# Substitutions in an antibody Fv against endoribonuclease YbeY

An aspartate on a β-strand lay among the largely hydrophobic side chains of this site, where both antibody chains reached it. The target was endoribonuclease YbeY from Candidatus Amesbacteria.

Target sequence: MINTVIINELGYKVDRDGLLAAVEETIRSKGVKERTEIVISLVDEAEMKKLHKQYMETDETTDVLSFPLEFDRVYPDGITRLGDIAVCVPVAERQARENGRSIQEEINFLVRHGAMHLLGVHHE

Starting Fv: VH: QVQLQESGPGLVKPSQTLSLTCSFSGFSSKRTLGILGWIRQPSGKGLEWLAYIYRNDNKRYNPSLKSRLTISKDTSKNQVSLKITSVTAADTAVYFCARLGIGRLDYWGQGTLVTVSS VL: DIQMTQSTSSLSASVGDRVTITCRASQRISYYLAWYQQKPGKAVKLLIYYTSLLQSGVPSRFSGSGSGTDYTLTISSLQQEDFATYFCQQSYDDSPTFGQGTKLEIK

In silico complex, binder last:
Amino acid sequence: MINTVIINELGYKVDRDGLLAAVEETIRSKGVKERTEIVISLVDEAEMKKLHKQYMETDETTDVLSFPLEFDRVYPDGITRLGDIAVCVPVAERQARENGRSIQEEINFLVRHGAMHLLGVHHE
Amino acid sequence: QVQLQESGPGLVKPSQTLSLTCSFSGFSSKRTLGILGWIRQPSGKGLEWLAYIYRNDNKRYNPSLKSRLTISKDTSKNQVSLKITSVTAADTAVYFCARLGIGRLDYWGQGTLVTVSS
Amino acid sequence: DIQMTQSTSSLSASVGDRVTITCRASQRISYYLAWYQQKPGKAVKLLIYYTSLLQSGVPSRFSGSGSGTDYTLTISSLQQEDFATYFCQQSYDDSPTFGQGTKLEIK
Repeated sequence: MINTVIINELGYKVDRDGLLAAVEETIRSKGVKERTEIVISLVDEAEMKKLHKQYMETDETTDVLSFPLEFDRVYPDGITRLGDIAVCVPVAERQARENGRSIQEEINFLVRHGAMHLLGVHHE
Repeated sequence: QVQLQESGPGLVKPSQTLSLTCSFSGFSSKRTLGILGWIRQPSGKGLEWLAYIYRNDNKRYNPSLKSRLTISKDTSKNQVSLKITSVTAADTAVYFCARLGIGRLDYWGQGTLVTVSS
Repeated sequence: DIQMTQSTSSLSASVGDRVTITCRASQRISYYLAWYQQKPGKAVKLLIYYTSLLQSGVPSRFSGSGSGTDYTLTISSLQQEDFATYFCQQSYDDSPTFGQGTKLEIK
């Protein structure tokens, strides 16, 4: 079971089922069998810049950041919490236009990328 | 299985440097963006954030104390240290370390009391 | 600095009560609001982060809500082990700050 929590305080139009599928495909592709949880935050450029400054010591806006918590820990409720993914929707919108694909396709791509980072693919 | 243990001198004289160490286990410093934060609590008072240190060695300090604080890490020992220079009685508190996540301190040590007294 | 105000320093309640603890920020903090529980002689425990997400192992009787500058922690049916001091914390800006704490006492 994969629990994906989506935080969308600014009310961006997004296909929630598409995001859930992108996360599930990524986690399953890496053979993860335990119960997991991931938090996805849909943010604007100001918020992404702040996160980047707080955690990466730059003011640059990026398209996606991933914030791993732990990989091998099972919590008392039996759920492994992999961490957080922040997606900057305005940047994704511009990238979708530049790449000739839909905004939703771009967001799903960024979410897959972030999920791979939480699973340790790009951090090791 | 996350474990955090603070250690400190117990008693420090005014004007000296207070040195604290947090030993941790049960999570990978190689995968976590943040590693640890230091928080203190004077007796009967609230919680005061002191500093954060991140995996990439970025550091953030409470601006009211920044000139006296130094945070550092030794990843080979799974330890994070905090130094506070020129201590006064106002620095008497219980000192906690806690694991730093995004928007949260999700696991805390039991704390260590440091008393600044002549 | 963003100031976090818990206007009630002490609150009395009985087991079984619904309890609400409030926290106000001096400016908007988006969803970067956490709640912590502290009991004497015990480590501080994270309850809620991102305004409303329960930390692992926290009972479902705890809930968080709020937006903008006004945030609440609710305990739907108070248990004996819930008598403690509760702190809010913002992590929106570069200098995370805690509220002063609200001590929840047996009536």

Every structure here was predicted, and every effect on binding was computed from the modelled interface rather than measured. Numbering is sequential along each chain. Binder residues carry VH or VL, and the rest belong to the target.

In the starting model, VH Arg104 paired with that aspartate, Asp84, while VH Ile102 lay against Tyr55 and Phe67. CDR-L2 covered the strand residues Val5, Ile7 and Val39, and CDR-L3 followed the helix bearing Lys50, Lys53 and Gln54. Each step was built on the best design so far, the template.

## Step 1: VH Arg104Trp

With VH Arg104Trp, the Fv was predicted to bind far more weakly than the template. The CDR-H3 arginine had formed a salt bridge with Asp84, which a neutral indole cannot do. Lost charge was a plausible cause, though the variant could not be placed reliably.

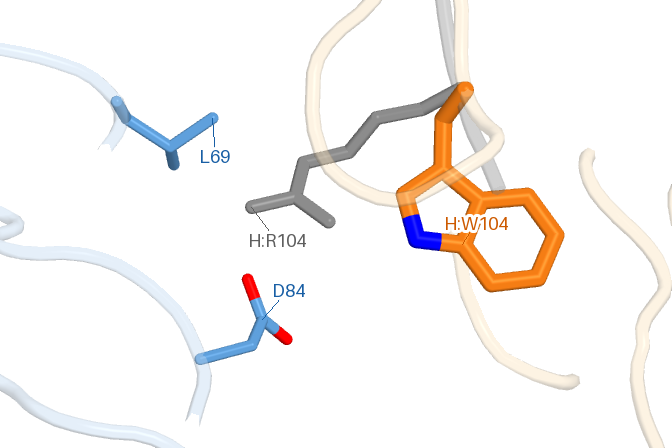
VH Arg104Trp overlaid on the template's pose near Leu69 and Asp84, with the old side chain gray, the new one orange and target residues blue. In every panel, a dashed line is a polar contact in that particular model; the text counts only contacts that most of the models share.

## Step 2: VL Tyr50Asp

The VL Tyr50Asp variant was expected to bind less avidly than the template. In CDR-L2, the tyrosine had covered Ile7 and Val39 and hydrogen-bonded to Asp84. No dependable pose emerged, but an aspartate would presumably uncover that greasy patch and bring like charges together.

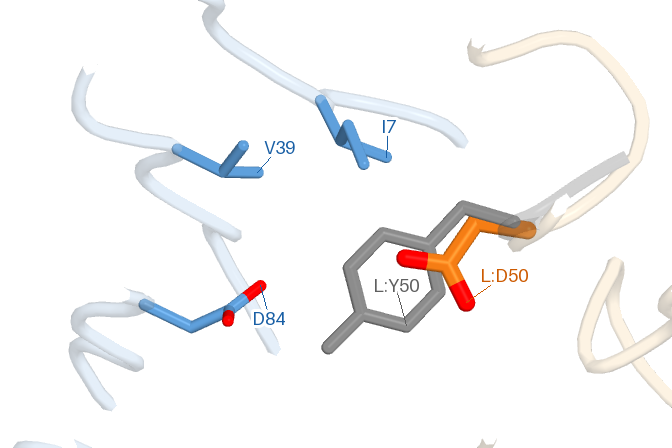
VL Tyr50Asp overlaid on the template's pose, with Ile7, Val39 and Asp84.

## Step 3: VH Arg104His

VH Arg104His fell far below the template in predicted binding. Its position on the target was uncertain, but histidine, shorter than arginine and mostly uncharged, probably could not sustain the bridge to Asp84.

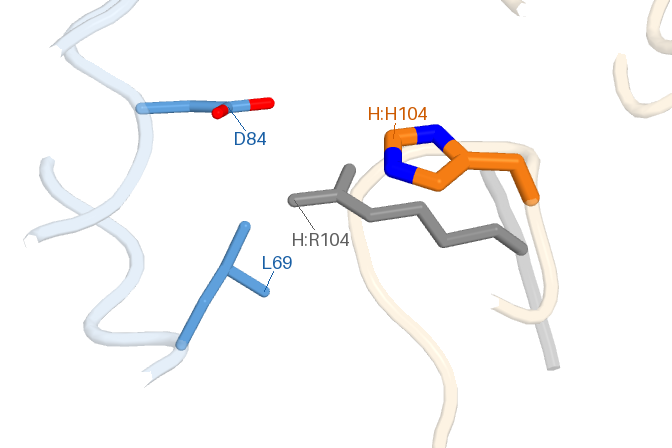
VH Arg104His beside Leu69 and Asp84.

## Step 4: VH Gly101Ala

With VH Gly101Ala, the Fv was predicted to bind far more strongly, and it became the template. Glycine and alanine alike only grazed Tyr55 and Leu69, so local contacts did not explain the gain. In CDR-H1, however, VH Arg31 now met Pro68 and hydrogen-bonded to the backbones of Leu69 and Leu118. Alanine restricts backbone freedom and may have steadied CDR-H3 while taking up little room.

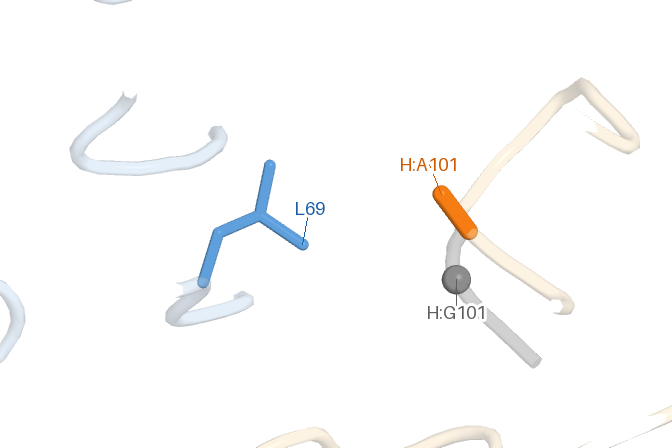
VH Gly101Ala beside Leu69.

## Step 5: VH Arg99Ala and VL Tyr31Arg

The variant with VH Arg99Ala and VL Tyr31Arg was expected to bind far less avidly than the template. The CDR-H3 arginine had made a salt bridge to Glu70 and a hydrogen bond to Tyr75, while the CDR-L1 tyrosine had rested on Ile7 and Glu9. Either loss could have mattered, and the variant gave no trustworthy pose to examine.

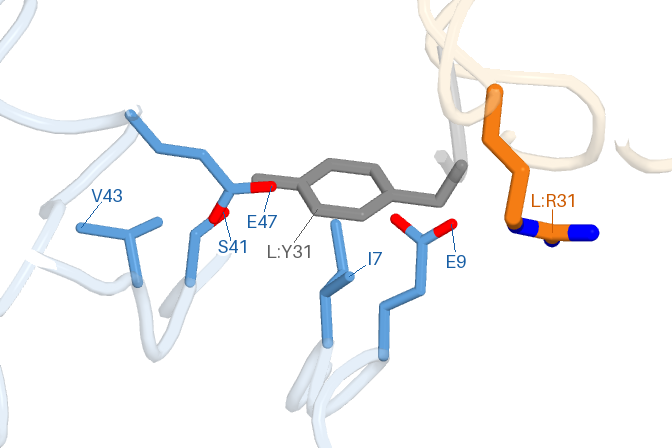
VL Tyr31Arg with Ile7, Glu9 and Glu47.

## Step 6: VH Ile102Phe

VH Ile102Phe underperformed the template by a wide margin in predicted binding. At this CDR-H3 position both side chains touched Leu51, Tyr55, Phe67 and Asp84, and VL Tyr50 even gained packing against Asp84. The contacts alone did not explain the drop; perhaps a flat ring fitted the space less well than a compact, branched chain.

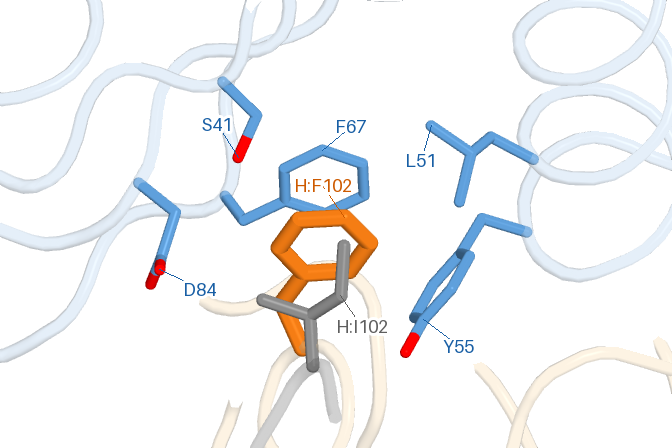
VH Ile102Phe among Leu51, Tyr55, Phe67 and Asp84.

## Step 7: VH Arg60Trp

With VH Arg60Trp, computed binding was weaker than the template's. The CDR-H2 arginine had donated a hydrogen bond to the Lys53 backbone, whereas tryptophan leaned on Lys53 and Gln54. This polar end of the helix may have suited a flexible donor better than a bulky ring.

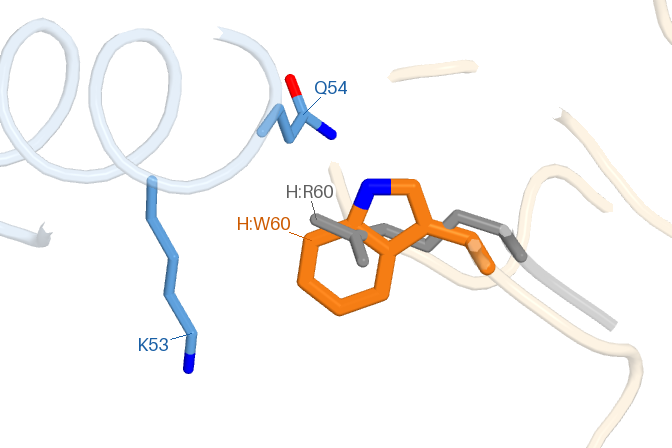
VH Arg60Trp beside Lys53 and Gln54.

## Step 8: VH Arg104Ile

The VH Arg104Ile variant was expected to bind far less avidly than the template, and it found no convincing pose. Isoleucine offers Asp84 neither charge nor a hydrogen bond. Together with tryptophan and histidine, it suggested that side-chain bulk could not replace the salt bridge.

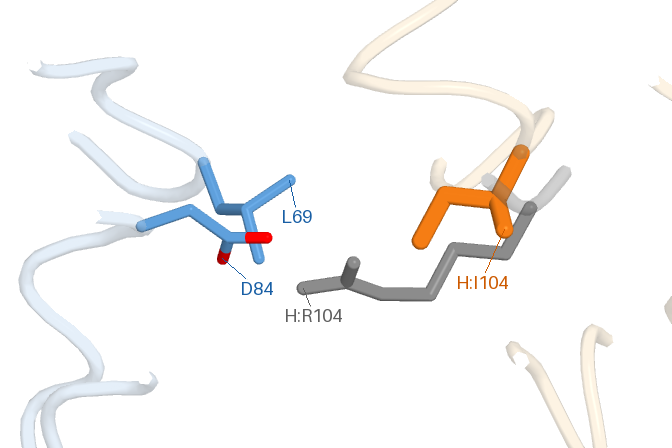
VH Arg104Ile near Leu69 and Asp84.

## Step 9: VH Asn58Lys and VL Asp93Gln

Together, VH Asn58Lys and VL Asp93Gln outperformed the template in predicted binding, and both were carried forward. In CDR-H2, asparagine had only brushed Met56, while the longer lysine hydrogen-bonded to the Lys53 backbone and lay along Gln54. In CDR-L3, aspartate had skimmed Gln54, and glutamine held no lasting contact.

Gln54 also gained a hydrogen bond from VH Tyr54 and packing from VL Asp94, and VH Leu33 reached Met56. Lysine suits the exposed carbonyls near a helix end, but neither substitution was tested alone.

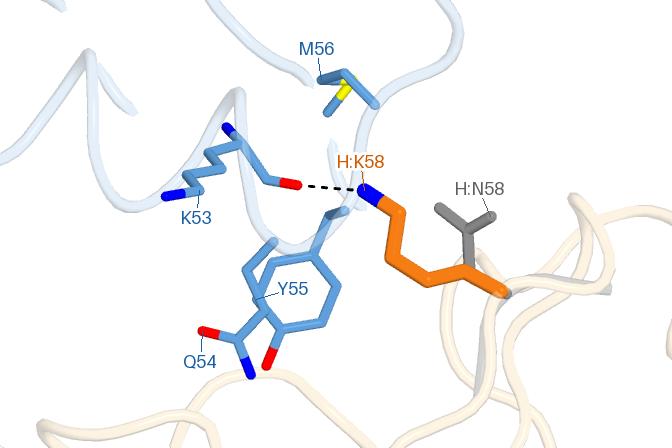
VH Asn58Lys with Lys53, Gln54, Tyr55 and Met56.

## Step 10: VH Leu33Tyr

With VH Leu33Tyr, the Fv was predicted to bind more weakly than the template. The CDR-H1 leucine had contacted Tyr55, Met56 and Phe67. Tyrosine traded Met56 for Pro68, adding a main-chain hydrogen bond there, and VH Thr32 bonded to the Leu69 backbone. But VH Arg31 lost its hold on Pro68 and Leu69, so accommodating the ring may have cost more than it returned.

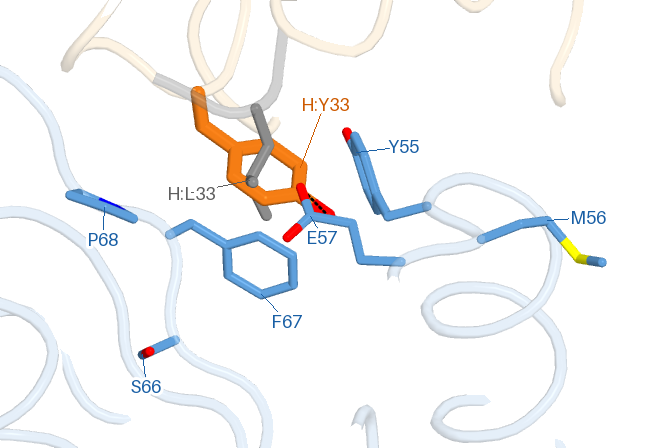
VH Leu33Tyr with Tyr55, Met56, Phe67 and Pro68.

## Step 11: VH Arg104Gln and VL Tyr50Arg

The variant with VH Arg104Gln and VL Tyr50Arg was expected to bind less avidly than the template. Both original residues had bonded to Asp84. The glutamine made no stable contact, and the new arginine merely brushed Ile7 and Ser41, where tyrosine had covered Ile7 and Val39. CDR-H1 also lost packing, and new VH contacts with Glu70 and Tyr55 apparently did not compensate.

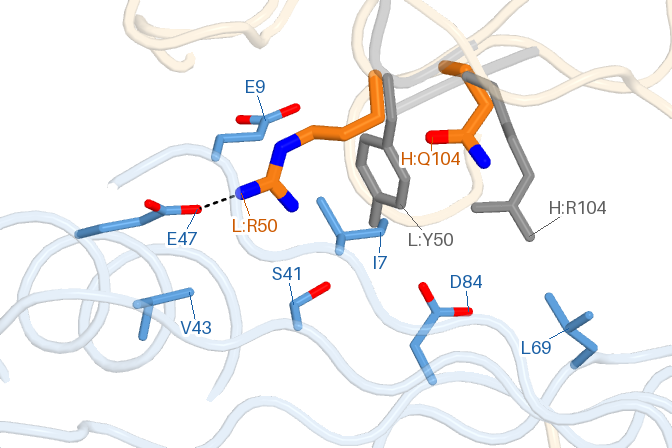
VL Tyr50Arg and VH Arg104Gln with Ile7, Ser41, Leu69 and Asp84.

## Step 12: VL Leu53Ile

VL Leu53Ile surpassed the template in predicted binding and replaced it. The CDR-L2 leucine had rested on Val5 and Val39, whereas isoleucine only grazed Val5 and Ile7. The pose shifted: VH Ile35 met Phe67, VH Arg99 met Leu69 and VH Tyr54 bonded to the Gln54 backbone, while VH Arg31 left Pro68 and Leu69. The benefit probably came from this reseating.

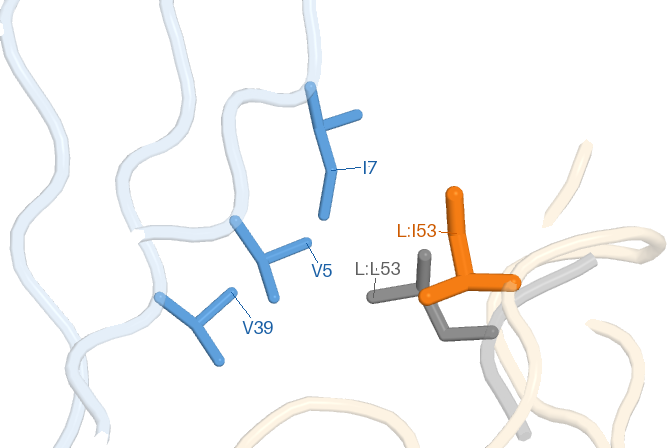
VL Leu53Ile with Val5, Ile7 and Val39.

## Step 13: VH Ile35Val and VH Ile102Arg

With VH Ile35Val and VH Ile102Arg, computed binding was far weaker than the template's. The shorter valine in CDR-H1 lost Phe67. The arginine kept isoleucine's neighbours and added Leu51, a hydrogen bond to Ser41 and a salt bridge to Glu47, while VL Ser91 lost its bond to Gln54. Burying a charge among hydrophobic residues may have been costly, although the valine could have shared the blame.

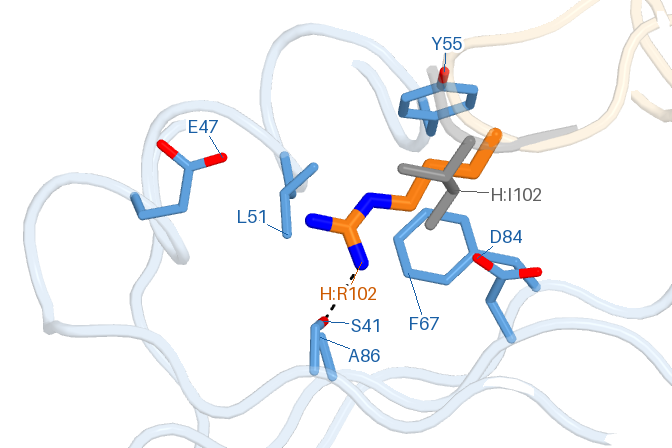
VH Ile102Arg among Ser41, Glu47, Leu51, Tyr55, Phe67 and Asp84.

## Step 14: VH Tyr54His and VH Ile102Leu

The variant with VH Tyr54His and VH Ile102Leu was expected to bind less avidly than the template. In CDR-H2, histidine stayed against Tyr55 but lacked tyrosine's hydrogen bond to the Gln54 backbone. Leucine retained isoleucine's partners, yet VH Ile35 lost Phe67, VH Leu100 lost Tyr55 and VL Ser91 lost Gln54. Either shorter reach or altered branching could have loosened the fit.

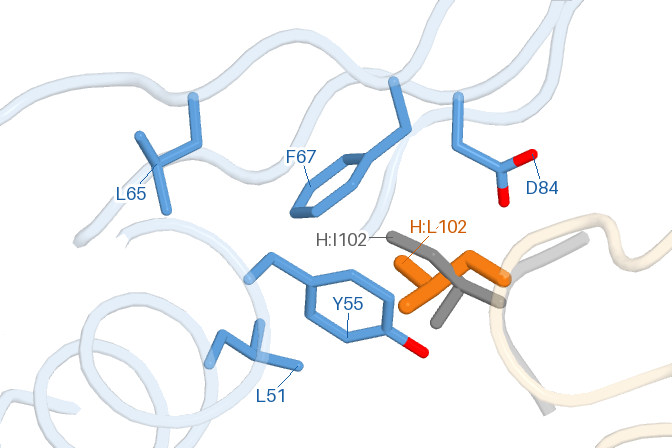
VH Ile102Leu with Tyr55, Phe67 and Asp84.

## Step 15: VL Ile53Met

VL Ile53Met fell far short of the template in predicted binding. Methionine sat against Val5, which isoleucine had only skimmed, but the pose moved. Contacts formed at Lys53 and Gln54, while CDR-H3 lost others at Tyr55 and Tyr75. As with leucine, this position seemed to matter more for seating the Fv than for its own packing.

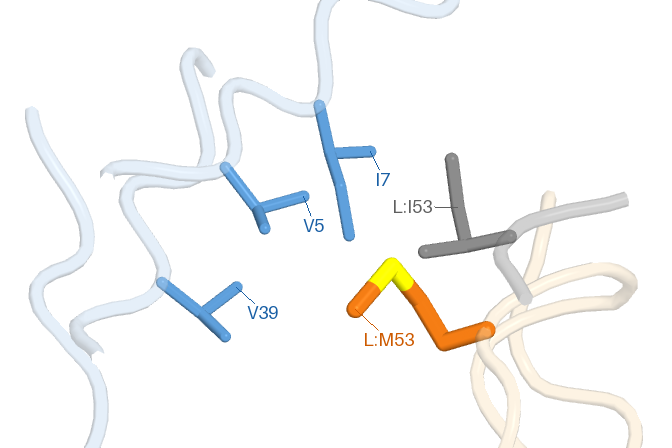
VL Ile53Met with Val5, Ile7 and Val39.

## Step 16: VH Ala101Tyr

With VH Ala101Tyr, the Fv was predicted to bind more weakly than the template. Alanine had by now settled against Leu69; tyrosine added packing and hydrogen bonds to Phe67 and Asp84. However, the pose shifted, undoing the VH Ile35, VH Tyr54 and VH Arg99 contacts gained in step 12, although CDR-H1 made others. The large ring probably pushed the Fv off its earlier seat.

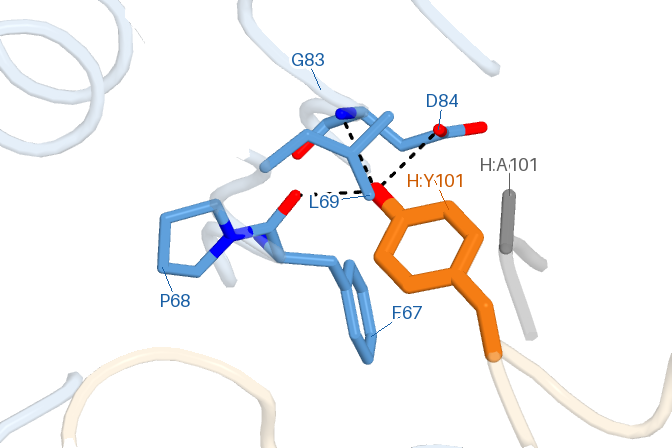
VH Ala101Tyr with Phe67, Leu69 and Asp84.

## The best design and what the target favored

The best of the series came from step 12, carrying VH Asn58Lys, VH Gly101Ala, VL Leu53Ile and VL Asp93Gln. Its interface was confidently modelled, and its predicted binding was far stronger than that of the starting Fv.

Final Fv: VH: QVQLQESGPGLVKPSQTLSLTCSFSGFSSKRTLGILGWIRQPSGKGLEWLAYIYRNDKKRYNPSLKSRLTISKDTSKNQVSLKITSVTAADTAVYFCARLAIGRLDYWGQGTLVTVSS VL: DIQMTQSTSSLSASVGDRVTITCRASQRISYYLAWYQQKPGKAVKLLIYYTSILQSGVPSRFSGSGSGTDYTLTISSLQQEDFATYFCQQSYQDSPTFGQGTKLEIK

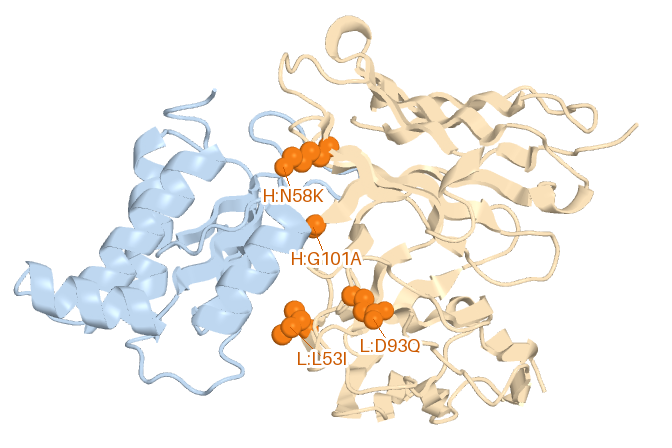
The final complex, with the target pale blue, the binder pale orange and side chains differing from the start as orange spheres.

The predictions favored an interface centred on CDR-H3: arginine at VH 104 to pair with Asp84, isoleucine at VH 102 against Tyr55 and Phe67, and alanine, over glycine or tyrosine, at VH 101. Around that core, they preferred tyrosine at VL 50 over Ile7, β-branched isoleucine at VL 53, leucine at VH 33 and arginine at VH 60. Support for VH Arg99, VH Tyr54, VH Ile35, VL Tyr31, VH Lys58 and VL Gln93 came only from paired substitutions and was less certain.

They disfavored depriving Asp84 of its charged partner, placing an acid near it, and putting large rings where smaller aliphatic side chains sat. Added contacts at one residue often came with losses elsewhere, so the fit of the whole Fv was the better guide.